# Shaping a minibinder against archaeal ribonuclease P protein component 4

The target is ribonuclease P protein component 4, from Archaea: MDIAAERIDRLHDLARAAAADGEDERAKHYVRLARRVAERNRLSLPRTFKRFTCDACDAYLRPGVNARVRLQDGHVVITCDCGHHARYPYE

The starting design is an 82-residue minibinder: DDELKKLRKKQAKKKINRKMRKALRKIKRRRRSKKYSADDDADLWDEAFDIIIELAREFKKTFDDDDLNEVFDEFFKEFQKD

The predicted pose of the binder on its target:
């Protein structure tokens, strides 16, 4: 049983719940904590966490709410309300 | 030749909408079939992202980006509904 990985998953859940309640700064706090736990334990963050958190401002992303999903130049682009773009190739 | 392109695009629009509705029904069944949890919701979001990628790959030669973005806007609008 990996306690650090369980903490990251729990912090991910807390971030999502805070974002769903409109508590954006609390969601960012949980995202930052999860990243620190991963760094301290030399763990990779789960793919879902990486896809749905902003690398620039640490917001928890909810497409259609505080983020947009668009296609541009052969990529799926997730744009955070802060202006950061994350690009994923689909070609 | 413009009329043939319009017909193919209309048929493709029906096909992509059918695929999206089918995927949304599957997601909503999974959401209803067990107690809601943050872990389950995260899995559904990854599935939604993968569906968007698959649809983009399938329809990129038929639709430009603006057409696909309209379809994807409707998808996420429905995905966010309870």
């Amino acid at each position: 049983m990996d306690i650090a990985a369980e903490r990251i998953d729990r912090l991910h859940d807390l971030a999502r719940a805070a974002a769903a309640d409109g508590e954006d700064e609390r969601a960012k706090h949980y995202v930052r904590l999860a990243r620190r736990v991963a760094e301290r334990n030399r763990l990779s963050l789960p793919r879902t966490f990486k896809r749905f958190t902003c690398d620039a401002c640490d917001a928890y992303l909810r497409p259609g709410v505080n983020a947009r999903v668009r296609l541009q130049d052969g990529h799926v682009v997730i744009t955070c309300d802060c202006g950061h773009h994350a690009r994923y190739p689909y070609e | 030749d413009d009329e043939l392109k319009k017909l193919r695009k209309k048929q493709a629009k029906k096909k992509i909408n059918r695929k999206m509705r089918k995927a949304l029904r599957k997601i909503k069944r999974r959401r209803r079939s067990k107690k809601y949890s943050a872990d389950d919701d995260a899995d559904l979001w990854d599935e939604a992202f993968d569906i968007i990628i698959e649809l983009a790959r399938e329809f990129k030669k038929t639709f430009d980006d603006d057409d696909l973005n309209e379809v994807f806007d409707e998808f996420f609008k429905e995905f966010q509904k309870d």

The site spans the target's helical Asp13, Arg16, Arg51 and Phe52, a loop carrying Arg62 and Pro63, strands bearing Val69, Arg70, Leu71 and Val76, and Tyr90 and Glu91 at the chain's end. The binder meets it with its second and third helices.

Every structure and outcome here is a model's prediction, untested by experiment. Mutations always refer to the binder, and each variant is built on and compared with the incumbent, the best design so far.

## The target's strands and Tyr90

As far as binding goes, Lys60Asn with Leu68Val and Asp73Trp is predicted to be highly detrimental. In the incumbent, binder Lys60 on helix 2 lies against target Tyr90 and Glu91. On helix 3, Leu68 touches target Leu71, while Asp73 has no lasting partner. The variant cannot be placed reliably, so its new contacts are unknown. Shorter side chains may fall short of their partners, but any of the mutations could be responsible.

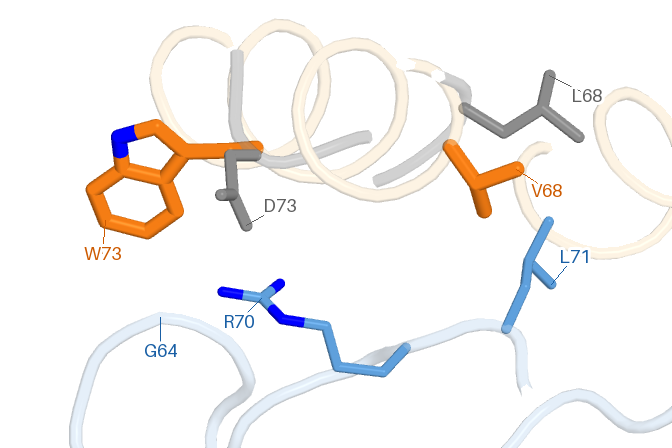
Asp73Trp and Leu68Val, overlaid on the earlier pose near target Gly64, Arg70 and Leu71, with old side chains gray, new ones orange and target residues blue. These views use one predicted model apiece and draw its polar contacts as dashes; only those that persist from model to model count as bonds in the text.

Once Arg57Trp and Leu68Met are introduced, the design is expected to bind more weakly. Binder Arg57 rests on target Tyr90 and hydrogen-bonds to its backbone. A rigid indole may be unable to copy that arrangement, and methionine may fit target Leu71 less well. With no dependable pose, both explanations remain guesses.

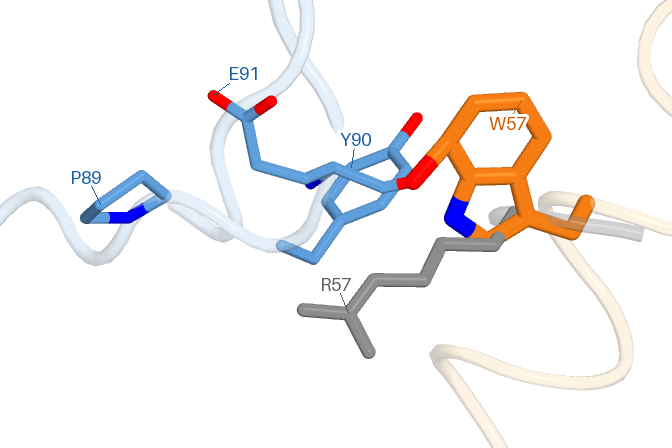
Arg57Trp beside target Pro89, Tyr90 and Glu91.

After Asp39His, Asp41Gln and Asn69Glu, the binder shows a predicted loss in affinity. Binder Asp39 sits near the like-charged target Asp13, Asp41 forms a salt bridge with target Arg16, and Asn69 touches target Arg70 while hydrogen-bonding to the Leu71 backbone. The variant's placement is uncertain. Giving up the salt bridge or the backbone bond may outweigh any relief from repulsion.

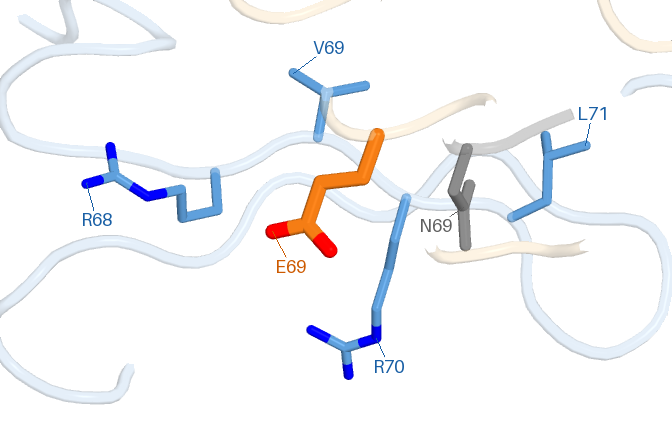
Asn69Glu alongside target Arg68, Val69, Arg70 and Leu71.

## The Phe52 pocket and its surroundings

The binder bearing Asp46Asn and Phe49Asp is predicted to underperform the incumbent. Binder Asp46 pairs with target Arg47 and Arg51 and hydrogen-bonds to Thr48. Binder Phe49 nestles among target Arg51, Phe52, Val76, Ile78 and Tyr88. No convincing complex emerges, plausibly because the variant removes a charge from a charged neighborhood and adds one to a largely nonpolar pocket.

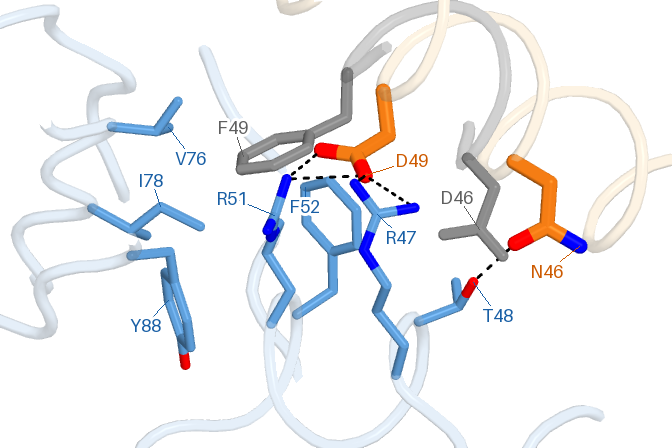
Phe49Asp and Asp46Asn among target Arg47, Thr48, Arg51, Phe52, Val76, Ile78 and Tyr88.

For modelled binding, Phe49Asn with Lys60Leu is severely detrimental. The model again finds no trustworthy arrangement. Asparagine is uncharged, but probably too small and polar to fill the pocket, and leucine offers no positive charge to target Glu91. Their shares of the loss cannot be separated.

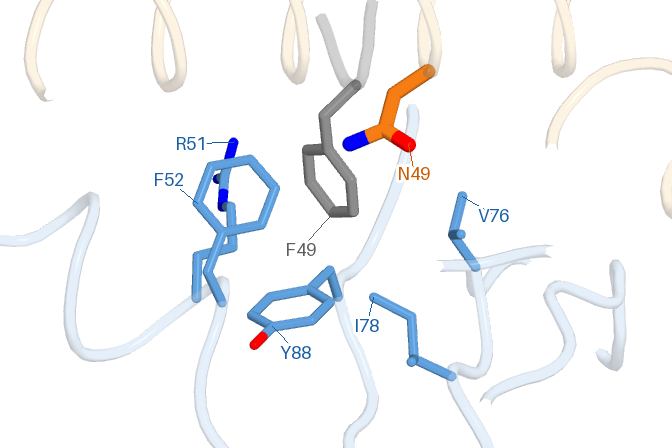
Phe49Asn facing target Arg51, Phe52, Val76, Ile78 and Tyr88.

With Asp39Arg and Asp50Gln in place, predicted binding is neither tighter nor weaker. Binder Arg39 only grazes target Asp9 and Asp13, while Gln50 gives up the salt bridges that Asp50 makes with target Arg47 and Arg51. Either those bridges matter little or removing the repulsion at position 39 offsets their loss. The starting design remains the incumbent.

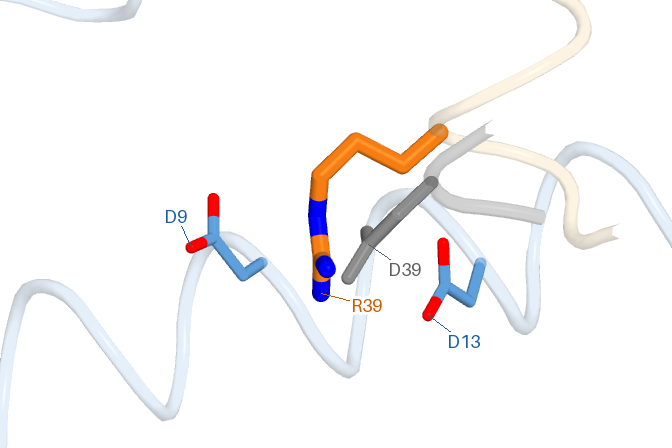
Asp39Arg near target Asp9 and Asp13.

After Ala42Gly, Phe49Arg and Asp50Arg, computed affinity falls sharply. Binder Ala42 only brushes target His12, Arg16 and Thr48, but glycine tends to destabilize a helix. The new arginines would put positive charge in the pocket and beside target Arg47 and Arg51. These are plausible liabilities, though the variant's pose is too uncertain to confirm them.

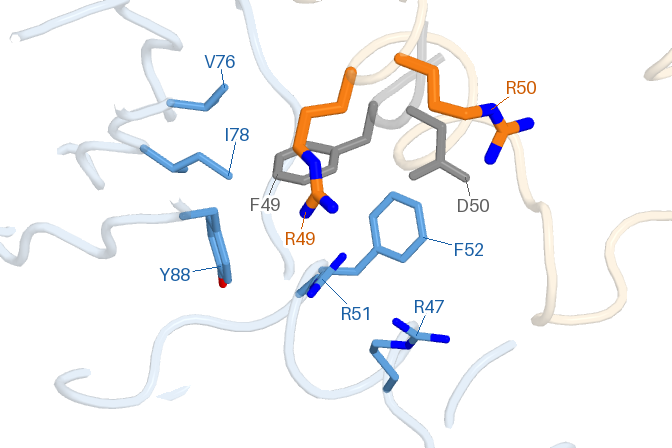
Phe49Arg and Asp50Arg with target Arg47, Arg51, Phe52, Val76, Ile78 and Tyr88.

## Around the Pro63 loop and Arg70

The variant carrying Arg57Tyr and Phe76Tyr is expected to bind less well than the incumbent. Binder Phe76, on helix 3, covers target Pro63 and Val69, where an added hydroxyl might lack a partner. Position 57 again trades arginine for a ring, perhaps losing its bond to the target Tyr90 backbone. The new contacts cannot be resolved.

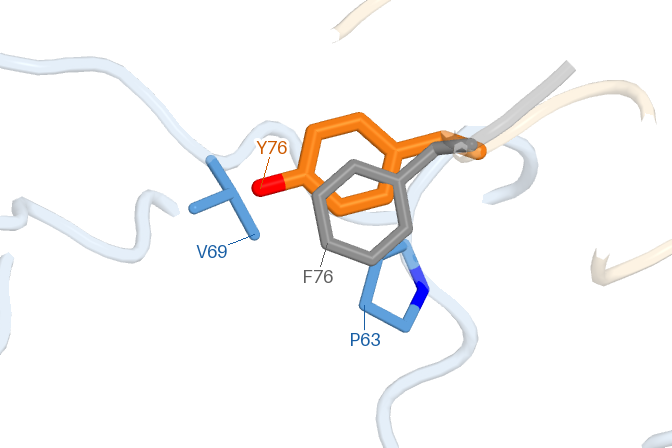
Phe76Tyr next to target Pro63 and Val69.

Where binding is concerned, Trp45Val with Asp46Asn and Arg57Ile is predicted to be detrimental. Binder Trp45 spans target Phe52, Arg62 and Pro63, a reach that valine lacks. The other mutations remove the acid near target Arg51 and the hydrogen-bond donor near Tyr90, and both branched replacements are less suited to a helix. No credible pose is available to distinguish these causes.

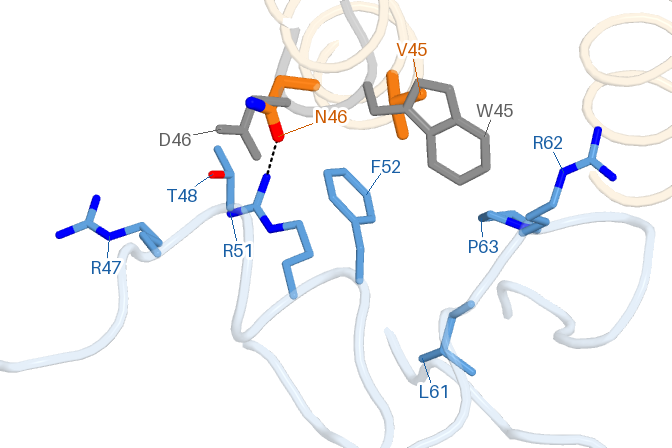
Asp46Asn and Trp45Val amid target Arg47, Thr48, Arg51, Phe52, Leu61, Arg62 and Pro63.

Once Ala42Ile and Trp45Gln are introduced, the design becomes a much tighter binder in the prediction. Where alanine hardly reaches, binder Ile42 presses against target His12, Asp13 and Arg16. Binder Gln45 keeps contact with target Phe52 and Pro63 and adds hydrogen bonds to Arg16 and the Leu61 backbone. Binder Gln80 also bonds to target Arg16, while Asp50 loses its bridge to target Arg47. Filling a gap and satisfying polar groups probably both help, although neither mutation is tested alone. Both carry forward.

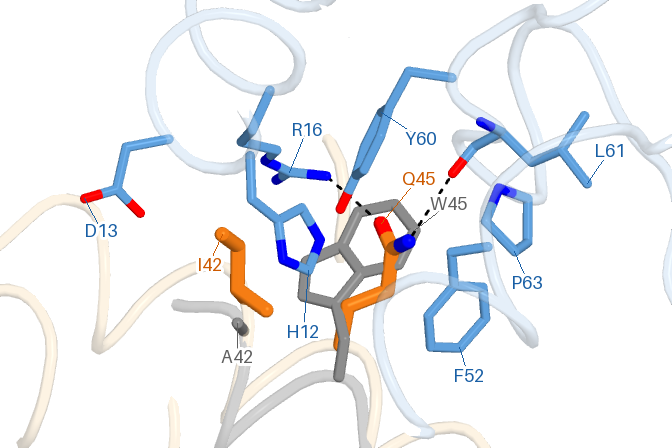
Trp45Gln and Ala42Ile with target His12, Asp13, Arg16, Phe52, Tyr60, Leu61 and Pro63.

After Asp46Glu, Phe76Trp and Gln80Glu, the binder shows a predicted gain in affinity. Binder Glu80 turns glutamine's hydrogen bonds with target Arg16 and Arg62 into salt bridges, a natural match for this basic patch. Trp76 lays a larger ring over target Pro63 and Val69. Glu46 keeps the bridge to target Arg51 but not to Arg47, and binder Phe49 slips away from target Ile78 and Tyr88. The gain belongs to the set, and this variant becomes the incumbent.

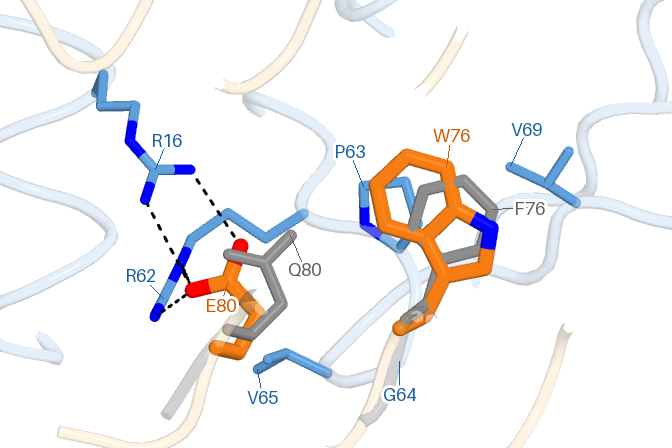
Gln80Glu and Phe76Trp near target Arg16, Arg62, Pro63, Gly64, Val65 and Val69.

The binder bearing Leu68Tyr and Asn69Asp is predicted to outperform the incumbent. Binder Tyr68 meets target Leu71, as leucine does, but with a broader surface. Asp69 exchanges the hydrogen bond to the target Leu71 backbone for a salt bridge with Arg70, and binder Phe72 gains contact with target Val69. Charge pairing may contribute, yet the earlier variant containing Glu69 fares worse, so side-chain length or the accompanying mutations probably matter. Both mutations are kept.

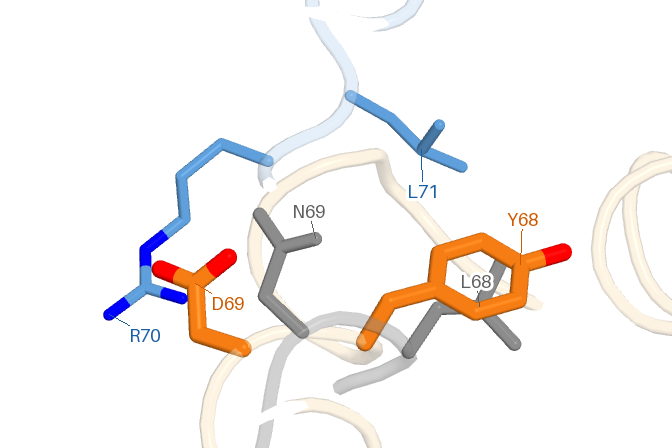
Asn69Asp and Leu68Tyr beside target Arg70 and Leu71.

## The binder's tail and the flanks of helix 2

As far as predicted binding goes, Glu78Gly with Lys81Ser is neutral. These positions, late in helix 3 and in the following loop, make no persistent contact with the target before or after, which likely explains the indifference. Neither mutation is retained.

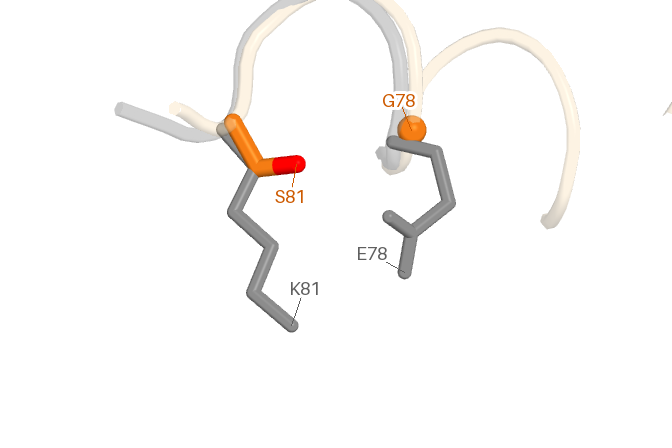
Glu78Gly and Lys81Ser, with no target residue close enough to be drawn.

Once Asp39Arg and Ile53Val are introduced, the design is expected to bind about as tightly as before. Binder Arg39 replaces repulsion with salt bridges to target Asp9 and Asp13, but Gln45 loses its hydrogen bond to target Arg16. The smaller Val53 keeps target Tyr90 and lets go of Val76. Gains and losses may cancel, and salt bridges exposed to water often yield little. The incumbent stands.

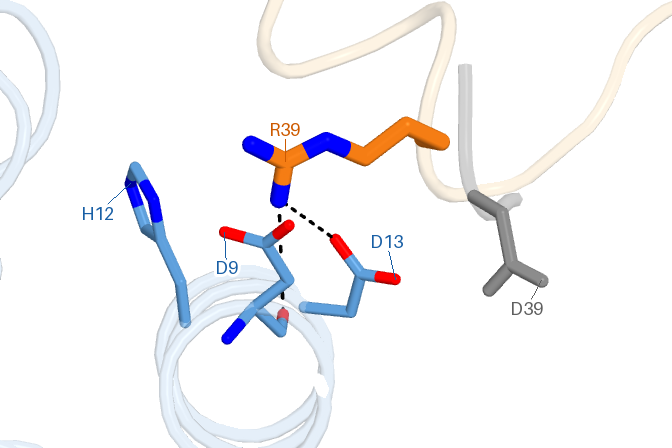
Asp39Arg facing target Asp9, His12 and Asp13.

After Ala38Pro and Asp39Arg, computed affinity is on a par with the incumbent's. Binder position 38 stays clear of the target as either residue. Arg39 again bridges to target Asp9 and Asp13, while binder Ile42 loses touch with target Tyr60. An attractive new charge pair thus brings no net benefit, and the variant is set aside.

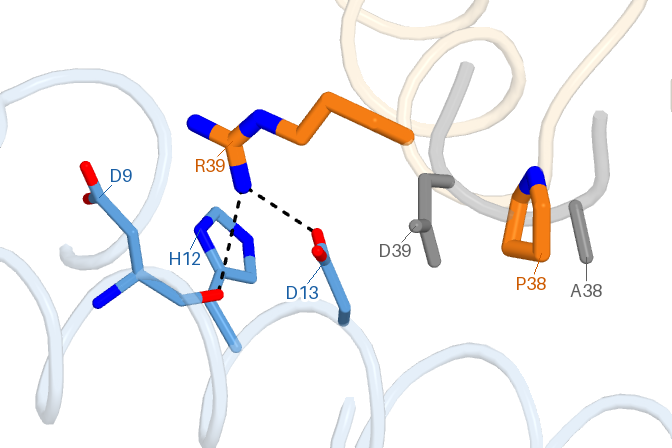
Asp39Arg and Ala38Pro near target Asp9, His12 and Asp13.

The binder bearing Ala38Pro, Asp50Gln and Ile53Val performs like the incumbent in the model and does not replace it. Binder Pro38 remains out of contact, and Gln50 skims target Arg51 where Asp50 now has no stable partner. Val53 loosens its hold on target Val76 and Tyr90, while binder Phe49 regains target Ile78 and Tyr88, perhaps in compensation.

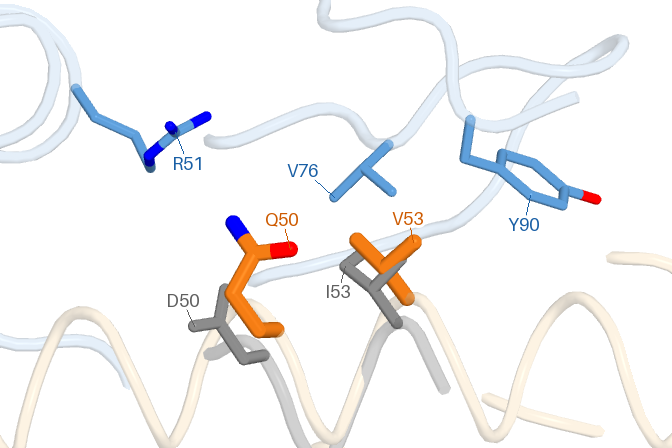
Ile53Val and Asp50Gln with target Arg51, Val76 and Tyr90.

For binding the target, Asp39Arg with Lys60Ala is predicted to be detrimental. Binder Arg39 pairs with target Asp13, but Ala60 forfeits lysine's salt bridge to target Glu91 and scarcely reaches Tyr90. Since the other variants containing Asp39Arg are neutral, suspicion falls on the loss of lysine, although that mutation is never isolated.

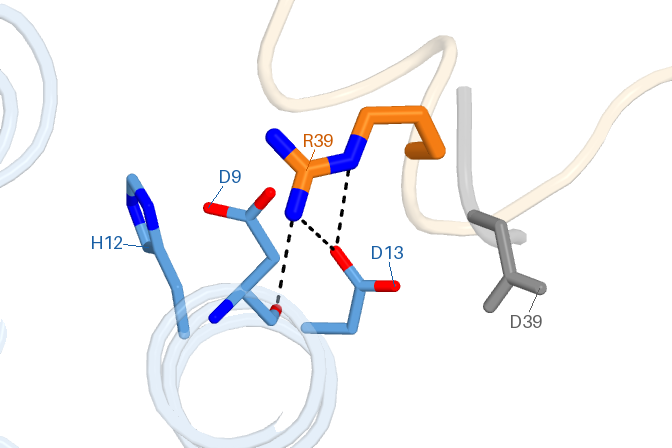
Asp39Arg alongside target Asp9, His12 and Asp13.

With Ile52Thr and Ile53Val introduced, the design is predicted to be neither a tighter nor a weaker binder. Binder Thr52 lightly touches target Val69, where isoleucine makes no regular contact, and Val53 retains target Tyr90 but not Val76. Binder Lys60 also loses its bridge to target Glu91 without an overall penalty, so that bridge alone may not explain lysine's apparent value. The incumbent is unchanged.

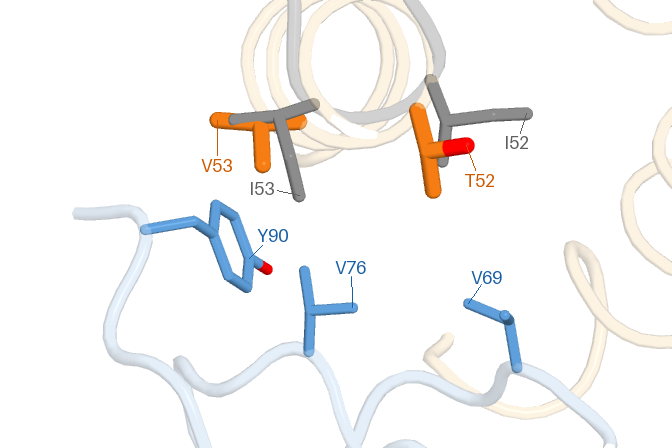
Ile53Val and Ile52Thr near target Val69, Val76 and Tyr90.

## The whole interface

The best design carries Ala42Ile, Trp45Gln, Asp46Glu, Leu68Tyr, Asn69Asp, Phe76Trp and Gln80Glu. It is predicted to bind far better than the starting design, with a confidently modelled interface.

Its sequence is: DDELKKLRKKQAKKKINRKMRKALRKIKRRRRSKKYSADDDIDLQEEAFDIIIELAREFKKTFDDDDYDEVFDEFWKEFEKD

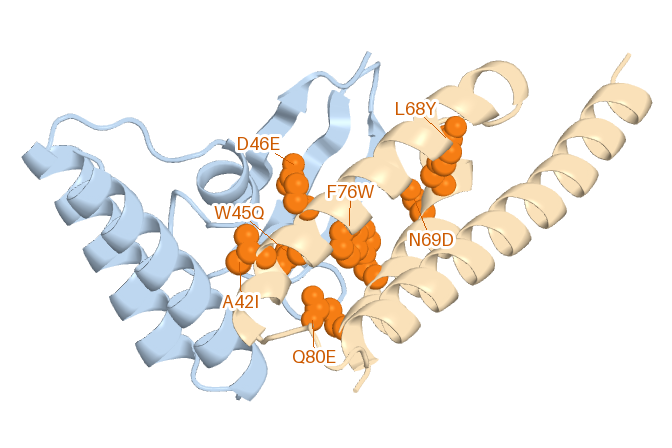
The final complex, with the target pale blue, the binder pale orange and side chains that differ from the start as orange spheres.

The predictions favor a nonpolar center. On the binder, that means Phe49 against target Phe52 and Val76, aromatic rings at 68 and 72 against target Leu71, and tryptophan at 76 over target Pro63 and Val69. They also favor isoleucine at 42 against the target's His12 helix, and glutamine at 45 to hydrogen-bond with target Arg16 and the Leu61 backbone.

Around this center, the favored binder places acids opposite the target's arginines: Glu46 for Arg51, Asp69 for Arg70, and Glu80 for Arg16 and Arg62. It keeps its own long, basic Arg57 and Lys60 beside target Tyr90 and Glu91. Binder positions 38, 39, 50, 52, 53, 78 and 81 appear to tolerate some substitutions without predicted gain.

Because mutations come in groups, the warnings are inferences. The predictions argue against polar or charged residues at binder position 49, against removing the acid at 46, and against replacing Arg57 or Lys60 with uncharged side chains.